The target is a bacterial DUF938 domain-containing protein.

Target sequence: MTEKRHAPATERNRDAILDVLKDHLPAHGQVLELASGTGQHAVYFAPRLAPRIWQPSDLMADNIASISAWTKEMPCETLRDPIRLDASDPAWADGLLKSSPTITAITAINLIHISLGP

Starting minibinder sequence: MRRRRLELRRGRGPVPLTLELEPPGPDRDDLLPADFLIIAYRREDGSSEPWTLTAIFLLEGRLPVLRARVRKLEDVAEAMREILEFVEELARQ

The two are predicted to dock like this:
Amino acid sequence: MTEKRHAPATERNRDAILDVLKDHLPAHGQVLELASGTGQHAVYFAPRLAPRIWQPSDLMADNIASISAWTKEMPCETLRDPIRLDASDPAWADGLLKSSPTITAITAINLIHISLGP
Amino acid sequence: MRRRRLELRRGRGPVPLTLELEPPGPDRDDLLPADFLIIAYRREDGSSEPWTLTAIFLLEGRLPVLRARVRKLEDVAEAMREILEFVEELARQ
Repeated sequence: MTEKRHAPATERNRDAILDVLKDHLPAHGQVLELASGTGQHAVYFAPRLAPRIWQPSDLMADNIASISAWTKEMPCETLRDPIRLDASDPAWADGLLKSSPTITAITAINLIHISLGP
Repeated sequence: MRRRRLELRRGRGPVPLTLELEPPGPDRDDLLPADFLIIAYRREDGSSEPWTLTAIFLLEGRLPVLRARVRKLEDVAEAMREILEFVEELARQ
């Protein structure tokens, strides 16, 4: 798949993130993932969090293409095709959350840089 | 050293969500990467505020947790947007 992207940090953090997700997510329903990036988390989490439905999303077309390429290589019945979504739009959720009553969780995963205090 | 705070009370409802991060000082370039998670999920407890919003950092075995209860889906979306903007602003500093 020539459109796949790879973020090495995803492999280092996926199990720690998965543990947190298992502790917090409802046992059923659809999980909307904001800013799914390359899609590496989506293909890892979806089968390990079944029967929950995993719905990836991203704003950037290159990321959408990458997520689609990953899901084609690693198919999963509970993993949905990505949707294009701009989470910085103040109206991003207006129709989506009302039209998708099976959404029981929304998650966003970001890498940031912080300074530890003294 | 001043902590940065995010209060979500300016949103649609009283969401007393506080996120405190220590921004880098002007003479400190020793930043650490951290994974930041926001999870909003619906509880089945019959509460008037059925959504829980949690923000979590994964940093060298530490998991600072920020939690809030939210009444409506629109408030969840607004809170997540505000948190993401806050975190992105801190990351640019």

Every structure and every effect on binding described here is computed by a predictive model, and none is measured.

The first variant carries P33N, in the binder's first helix, where Pro33 rests against target His113. It is predicted to bind far better and becomes the parent. Asn33 makes no lasting contact itself, but the pose shifts. Binder Asp35 and Phe36 gain hydrogen bonds to target Asn110, while binder Leu32 and Ala34 lose their backbone bonds to target Ile114 and Ile112, and binder Tyr41 leaves target His24. Removing the rigid proline may let the neighboring strand settle more favorably.

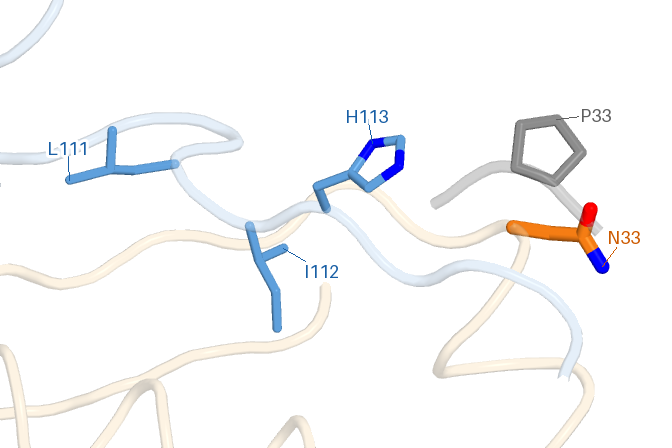
Close-up of P33N with target Leu111, Ile112 and His113, showing the old side chain in gray, the new one in orange and target residues in blue. Each close-up shows one of several predicted models, with close polar atoms joined by dashes; a bond that most other predictions lack is treated as absent in the text.

E74D shortens a glutamate in the binder's second helix that grazes target Ala93 and Asp94. Predicted binding is worse, so the parent stays. Asp74 has no persistent contact, although binder Arg42 and Trp51 gain some. With the charge unchanged, the loss may reflect aspartate's shorter reach or its poorer fit in a helix.

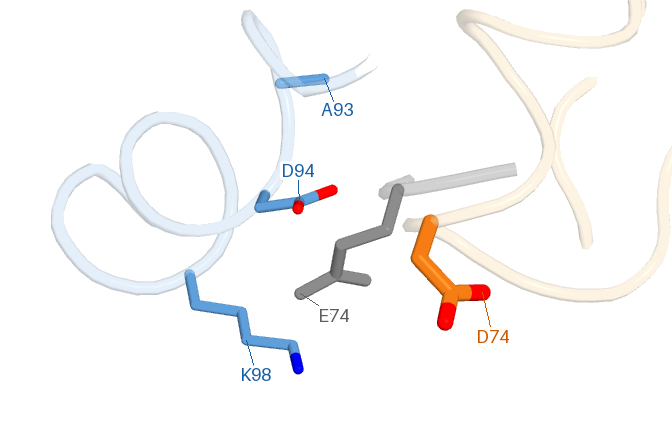
Close-up of E74D with target Ala93, Asp94 and Lys98.

L58K puts lysine in a binder loop, where Leu58 lies against Ala16 and Ile17 of a target helix. This variant is predicted to bind worse and is dropped. Lys58 only brushes target Ala16 and Val20, probably because a charged side chain is a poor match for this nonpolar surface.

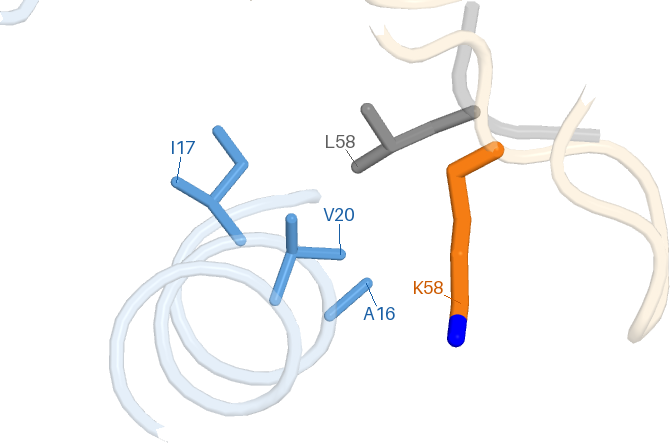
Close-up of L58K with target Ala16, Ile17 and Val20.

G25P and R42F come together. Binder Gly25 sits in a loop without a stable target contact, and Arg42, in the binder's third strand, forms a backbone hydrogen bond with target Thr104. The pair is predicted to bind better, and both mutations join P33N in the new parent. Phe42 keeps the backbone bond and adds side-chain contact with Thr104, while Pro25 stays clear of the target. The extra packing or a stiffer loop could explain the gain, but neither mutation is tested alone.

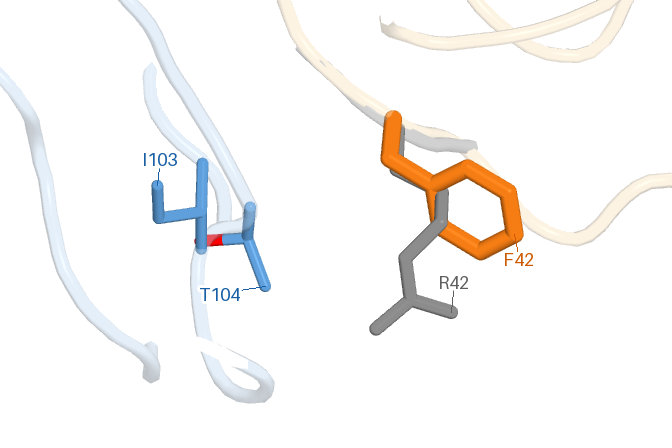
Close-up of R42F with target Ile103 and Thr104.

L73P changes a leucine in the binder's second helix that nestles among target Leu96, Leu97 and Ile106. The model predicts worse binding, and the mutation is not kept. Of those three partners, Pro73 retains only Leu97. Proline likely fills less of this hydrophobic cluster, and it may also strain the helix.

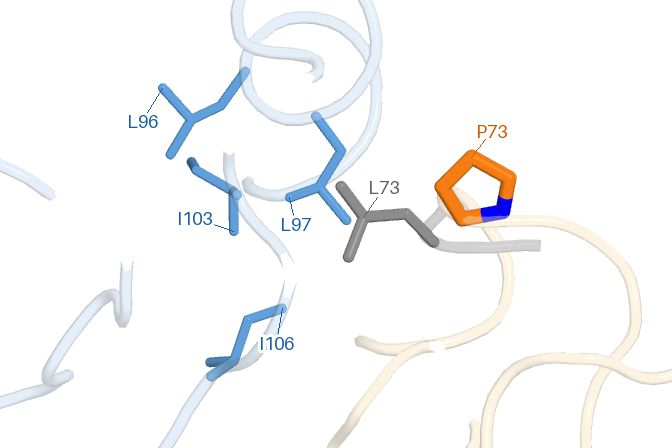
Close-up of L73P with target Leu96, Leu97, Ile103 and Ile106.

L58Y replaces binder Leu58, which in the current parent contacts target Ile17 and Val20. Binding is predicted to be far worse, leaving the parent in place. Tyr58 touches only target Ala16, and binder Met80 loses target Trp92. The flat ring seems unable to sit where the branched leucine does.

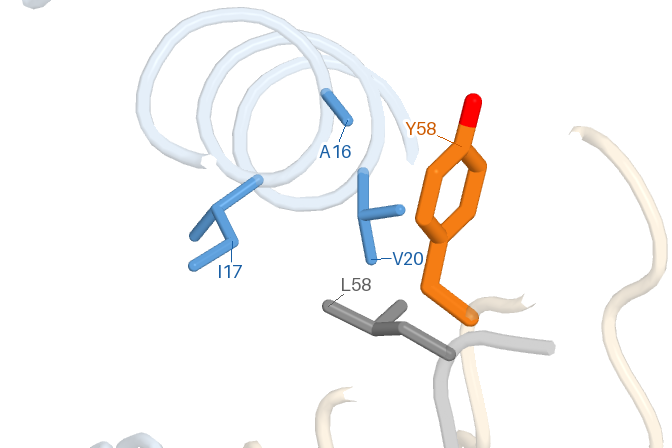
Close-up of L58Y with target Ala16, Ile17 and Val20.

L84E introduces a charge in the binder's second helix, at a leucine with no consistent target contact in the parent. The variant is predicted to bind worse and is set aside. Glu84 reaches target Ile112, but binder Leu58, Leu73 and Met80 lose target Val20, Ile106 and Trp92, respectively. Leu84 may support the surrounding hydrophobic packing in a way a carboxylate cannot.

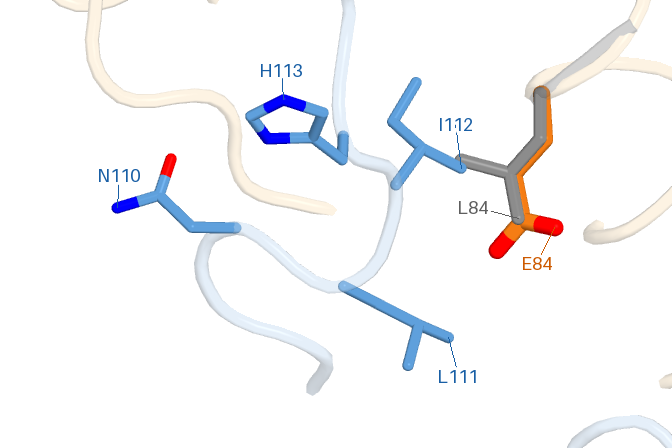
Close-up of L84E with target Asn110, Leu111, Ile112 and His113.

The next variant combines F36L with L58Y. Phe36, in the binder's third strand, pairs through its backbone with target Asn110, and Leu58 covers target Ile17 and Val20. Predicted binding is worse, and neither mutation is retained. Leu36 preserves the backbone bond and adds contact with target Ile112, Tyr58 again meets only Ala16, and binder Thr54 loses target His24. The drop is smaller than with L58Y alone, so Leu36 may partly offset the tyrosine.

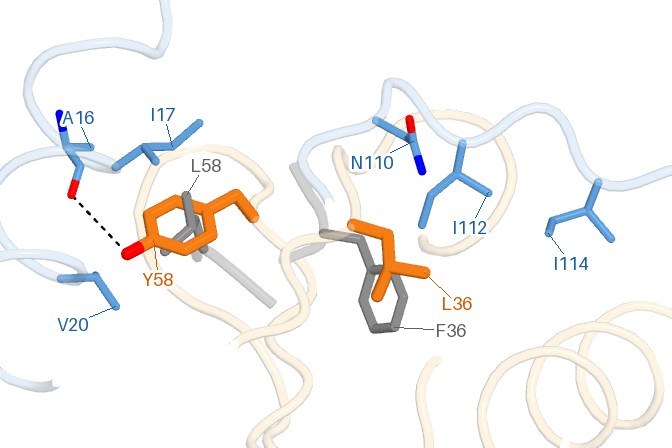
Close-up of F36L and L58Y with target Ala16, Ile17, Val20, Asn110, Ile112 and Ile114.

F36H places a smaller, polar ring at the same binder position, whose backbone bonds to target Asn110. It is predicted to bind far worse, and the parent stands. His36 keeps that bond, adds another to Asn110 and contacts target Ile112. Elsewhere, however, binder Thr54, Leu58 and Leu73 lose target His24, Val20 and Ile106, respectively. The local contacts do not explain the drop, though a nonpolar side chain here may help seat the rest of the binder.

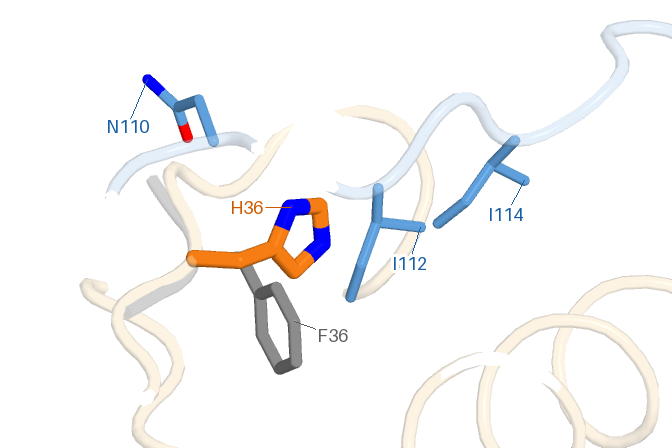
Close-up of F36H with target Asn110, Ile112 and Ile114.

L58W substitutes tryptophan for the binder leucine lying on target Ile17 and Val20. The prediction is for far worse binding, so Leu58 remains. Trp58 touches both residues as well as Ala16, and binder Ile56 gains Val20. Yet binder Leu37, Thr54 and Leu73 lose target Ile109, His24 and Ile106, respectively. The bulky ring probably fits only by disturbing other parts of the interface.

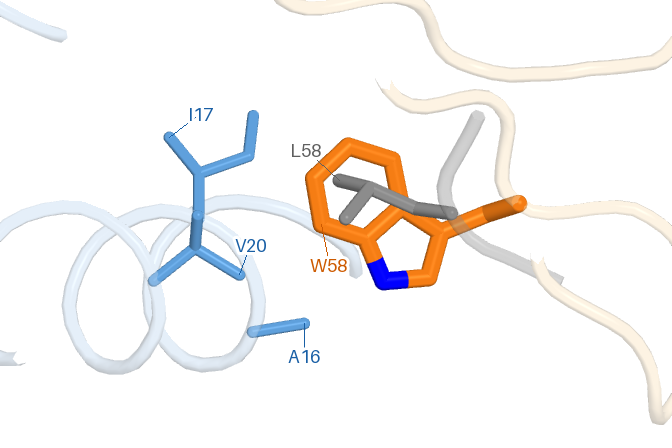
Close-up of L58W with target Ala16, Ile17 and Val20.

L58I exchanges that leucine, with its contacts to target Ile17 and Val20, for its isomer. Predicted binding is about the same, and the parent is unchanged. Ile58 reaches target Ala16, Ile17 and Val20, and binder Ile56 again gains Val20. Since tryptophan touches the same residues and fares much worse, the size and shape of the nonpolar side chain appear to be what matter.

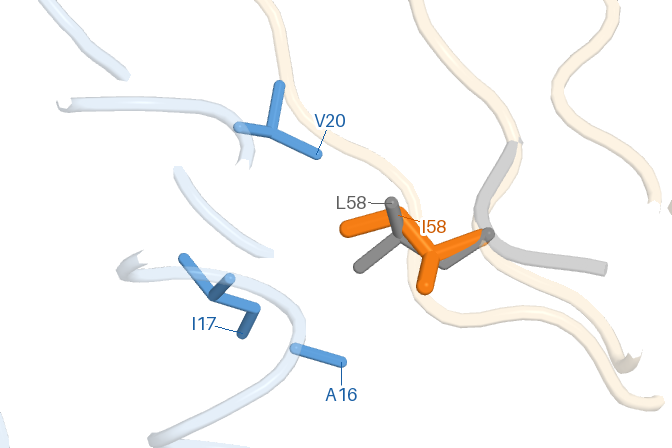
Close-up of L58I with target Ala16, Ile17 and Val20.

L32M alters a leucine in the binder's first helix that only skims target Ile114 and Gly117. The variant is predicted to bind about as well as the parent and is not adopted. Met32 leans on target Leu116, and binder Leu37 gains target Ile17. Swapping one nonpolar side chain for another near the end of the target chain seems to matter little.

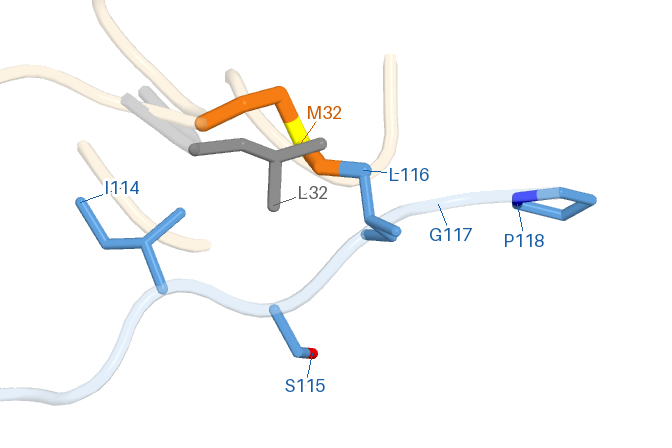
Close-up of L32M with target Ile114, Ser115, Leu116, Gly117 and Pro118.

L58Y and L73P together replace two binder leucines, one against target Ile17 and Val20, the other against target Leu96, Leu97 and Ile106. The combination is predicted to bind far worse and is discarded. As in the single variants, Tyr58 contacts only Ala16 and Pro73 only Leu97. Binder Phe42 and Thr54 also lose packing against target Thr104 and His24. A new hydrogen bond from the backbone of binder Ala34 to target His113 apparently cannot make up for two weakened hydrophobic patches.

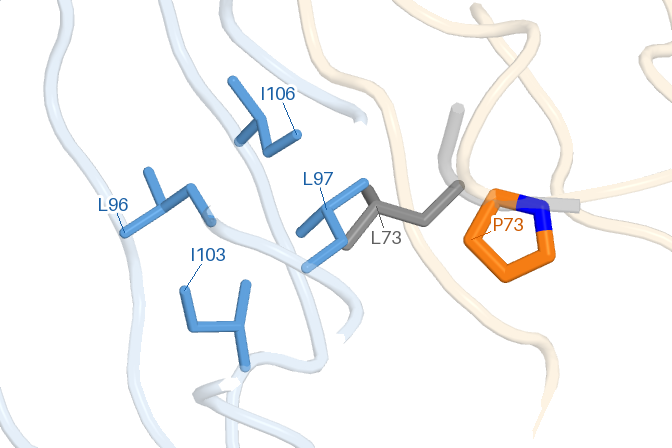
Close-up of L73P with target Leu96, Leu97, Ile103 and Ile106.

A40R places arginine in the binder's third strand, where Ala40 forms a backbone hydrogen bond with target Ile106. Far worse binding is predicted, and the parent is kept. The pose shifts, and Arg40 bonds to the backbone of target His24 while the Ile106 pairing disappears. Binder Ile38, Trp51 and Thr54 lose contacts with target Thr107, Thr104 and His24, respectively, despite new contacts elsewhere. A long, charged side chain likely cannot be housed while the strands stay paired.

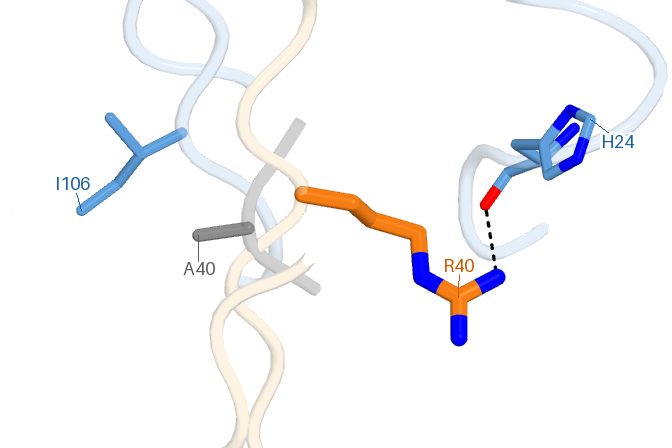
Close-up of A40R with target His24 and Ile106.

F36L is next paired with L84E, changing binder Phe36, whose backbone bonds to target Asn110, and binder Leu84, which makes no regular target contact. This variant is predicted to bind worse and does not replace the parent. Leu36 keeps its bond and adds a second to Asn110, and both new side chains touch target Ile112. Binder Ile38, Leu58 and Met80 lose target Thr107, Val20 and Trp92, respectively. The outcome resembles that of L84E alone, so Leu36 offers no evident rescue here.

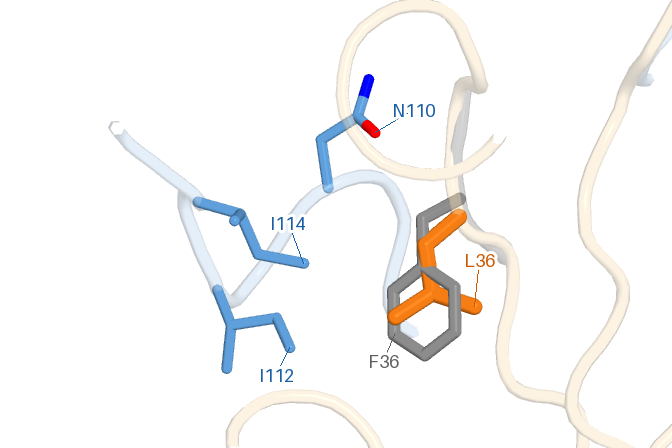
Close-up of F36L with target Asn110, Ile112 and Ile114.

A40E puts a negative charge at binder Ala40, the backbone partner of target Ile106. It is predicted to bind far worse and is not carried forward. The model cannot place this binder reliably, so there are no contacts to interpret. With both charges faring badly, the position probably needs a small, neutral residue, although these variants do not separate size from charge.

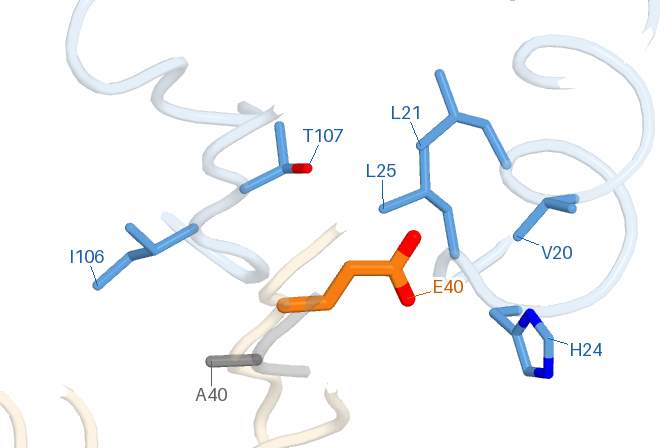
Close-up of A40E with target Val20, Leu21, His24, Leu25, Ile106 and Thr107.

The best design overall carries G25P, P33N and R42F. It is predicted to bind far better than the starting design, with a confidently modelled interface.

Final sequence: MRRRRLELRRGRGPVPLTLELEPPPPDRDDLLNADFLIIAYFREDGSSEPWTLTAIFLLEGRLPVLRARVRKLEDVAEAMREILEFVEELARQ

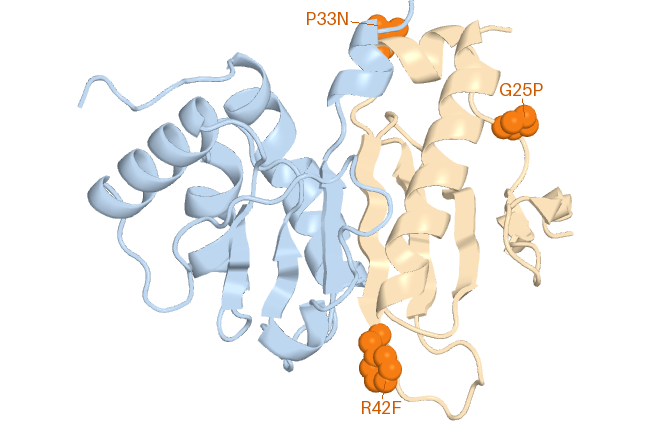
The whole final complex, with the target in pale blue, the binder in pale orange and side chains that differ from the start as orange spheres.

For this target, the predictions favor a binder strand whose residues 36, 38, 40 and 42 pair through the backbone with target Asn110, Ala108, Ile106 and Thr104. Along that strand they favor alanine at 40 and a nonpolar side chain at 36. Asparagine is preferred over proline at 33, and Phe42 is favored in combination with Pro25.

Hydrophobic packing flanks the strand. On one side, binder Leu37, Ile39 and a leucine or isoleucine at 58 cover the target helix bearing Ile17, Val20 and Leu21. On the other, binder Leu73 meets target Leu96, Leu97 and Ile106, while binder Val76, Ala77 and Met80 gather around target Trp92. Of these packing positions, only 58 and 73 are probed by mutation.

The predictions argue against long, charged side chains at binder position 40, lysine or large aromatics at 58, histidine at 36, proline at 73, aspartate at 74 and glutamate at 84. A new local contact is not enough on its own: the favored designs preserve the strand pairing and both hydrophobic flanks together.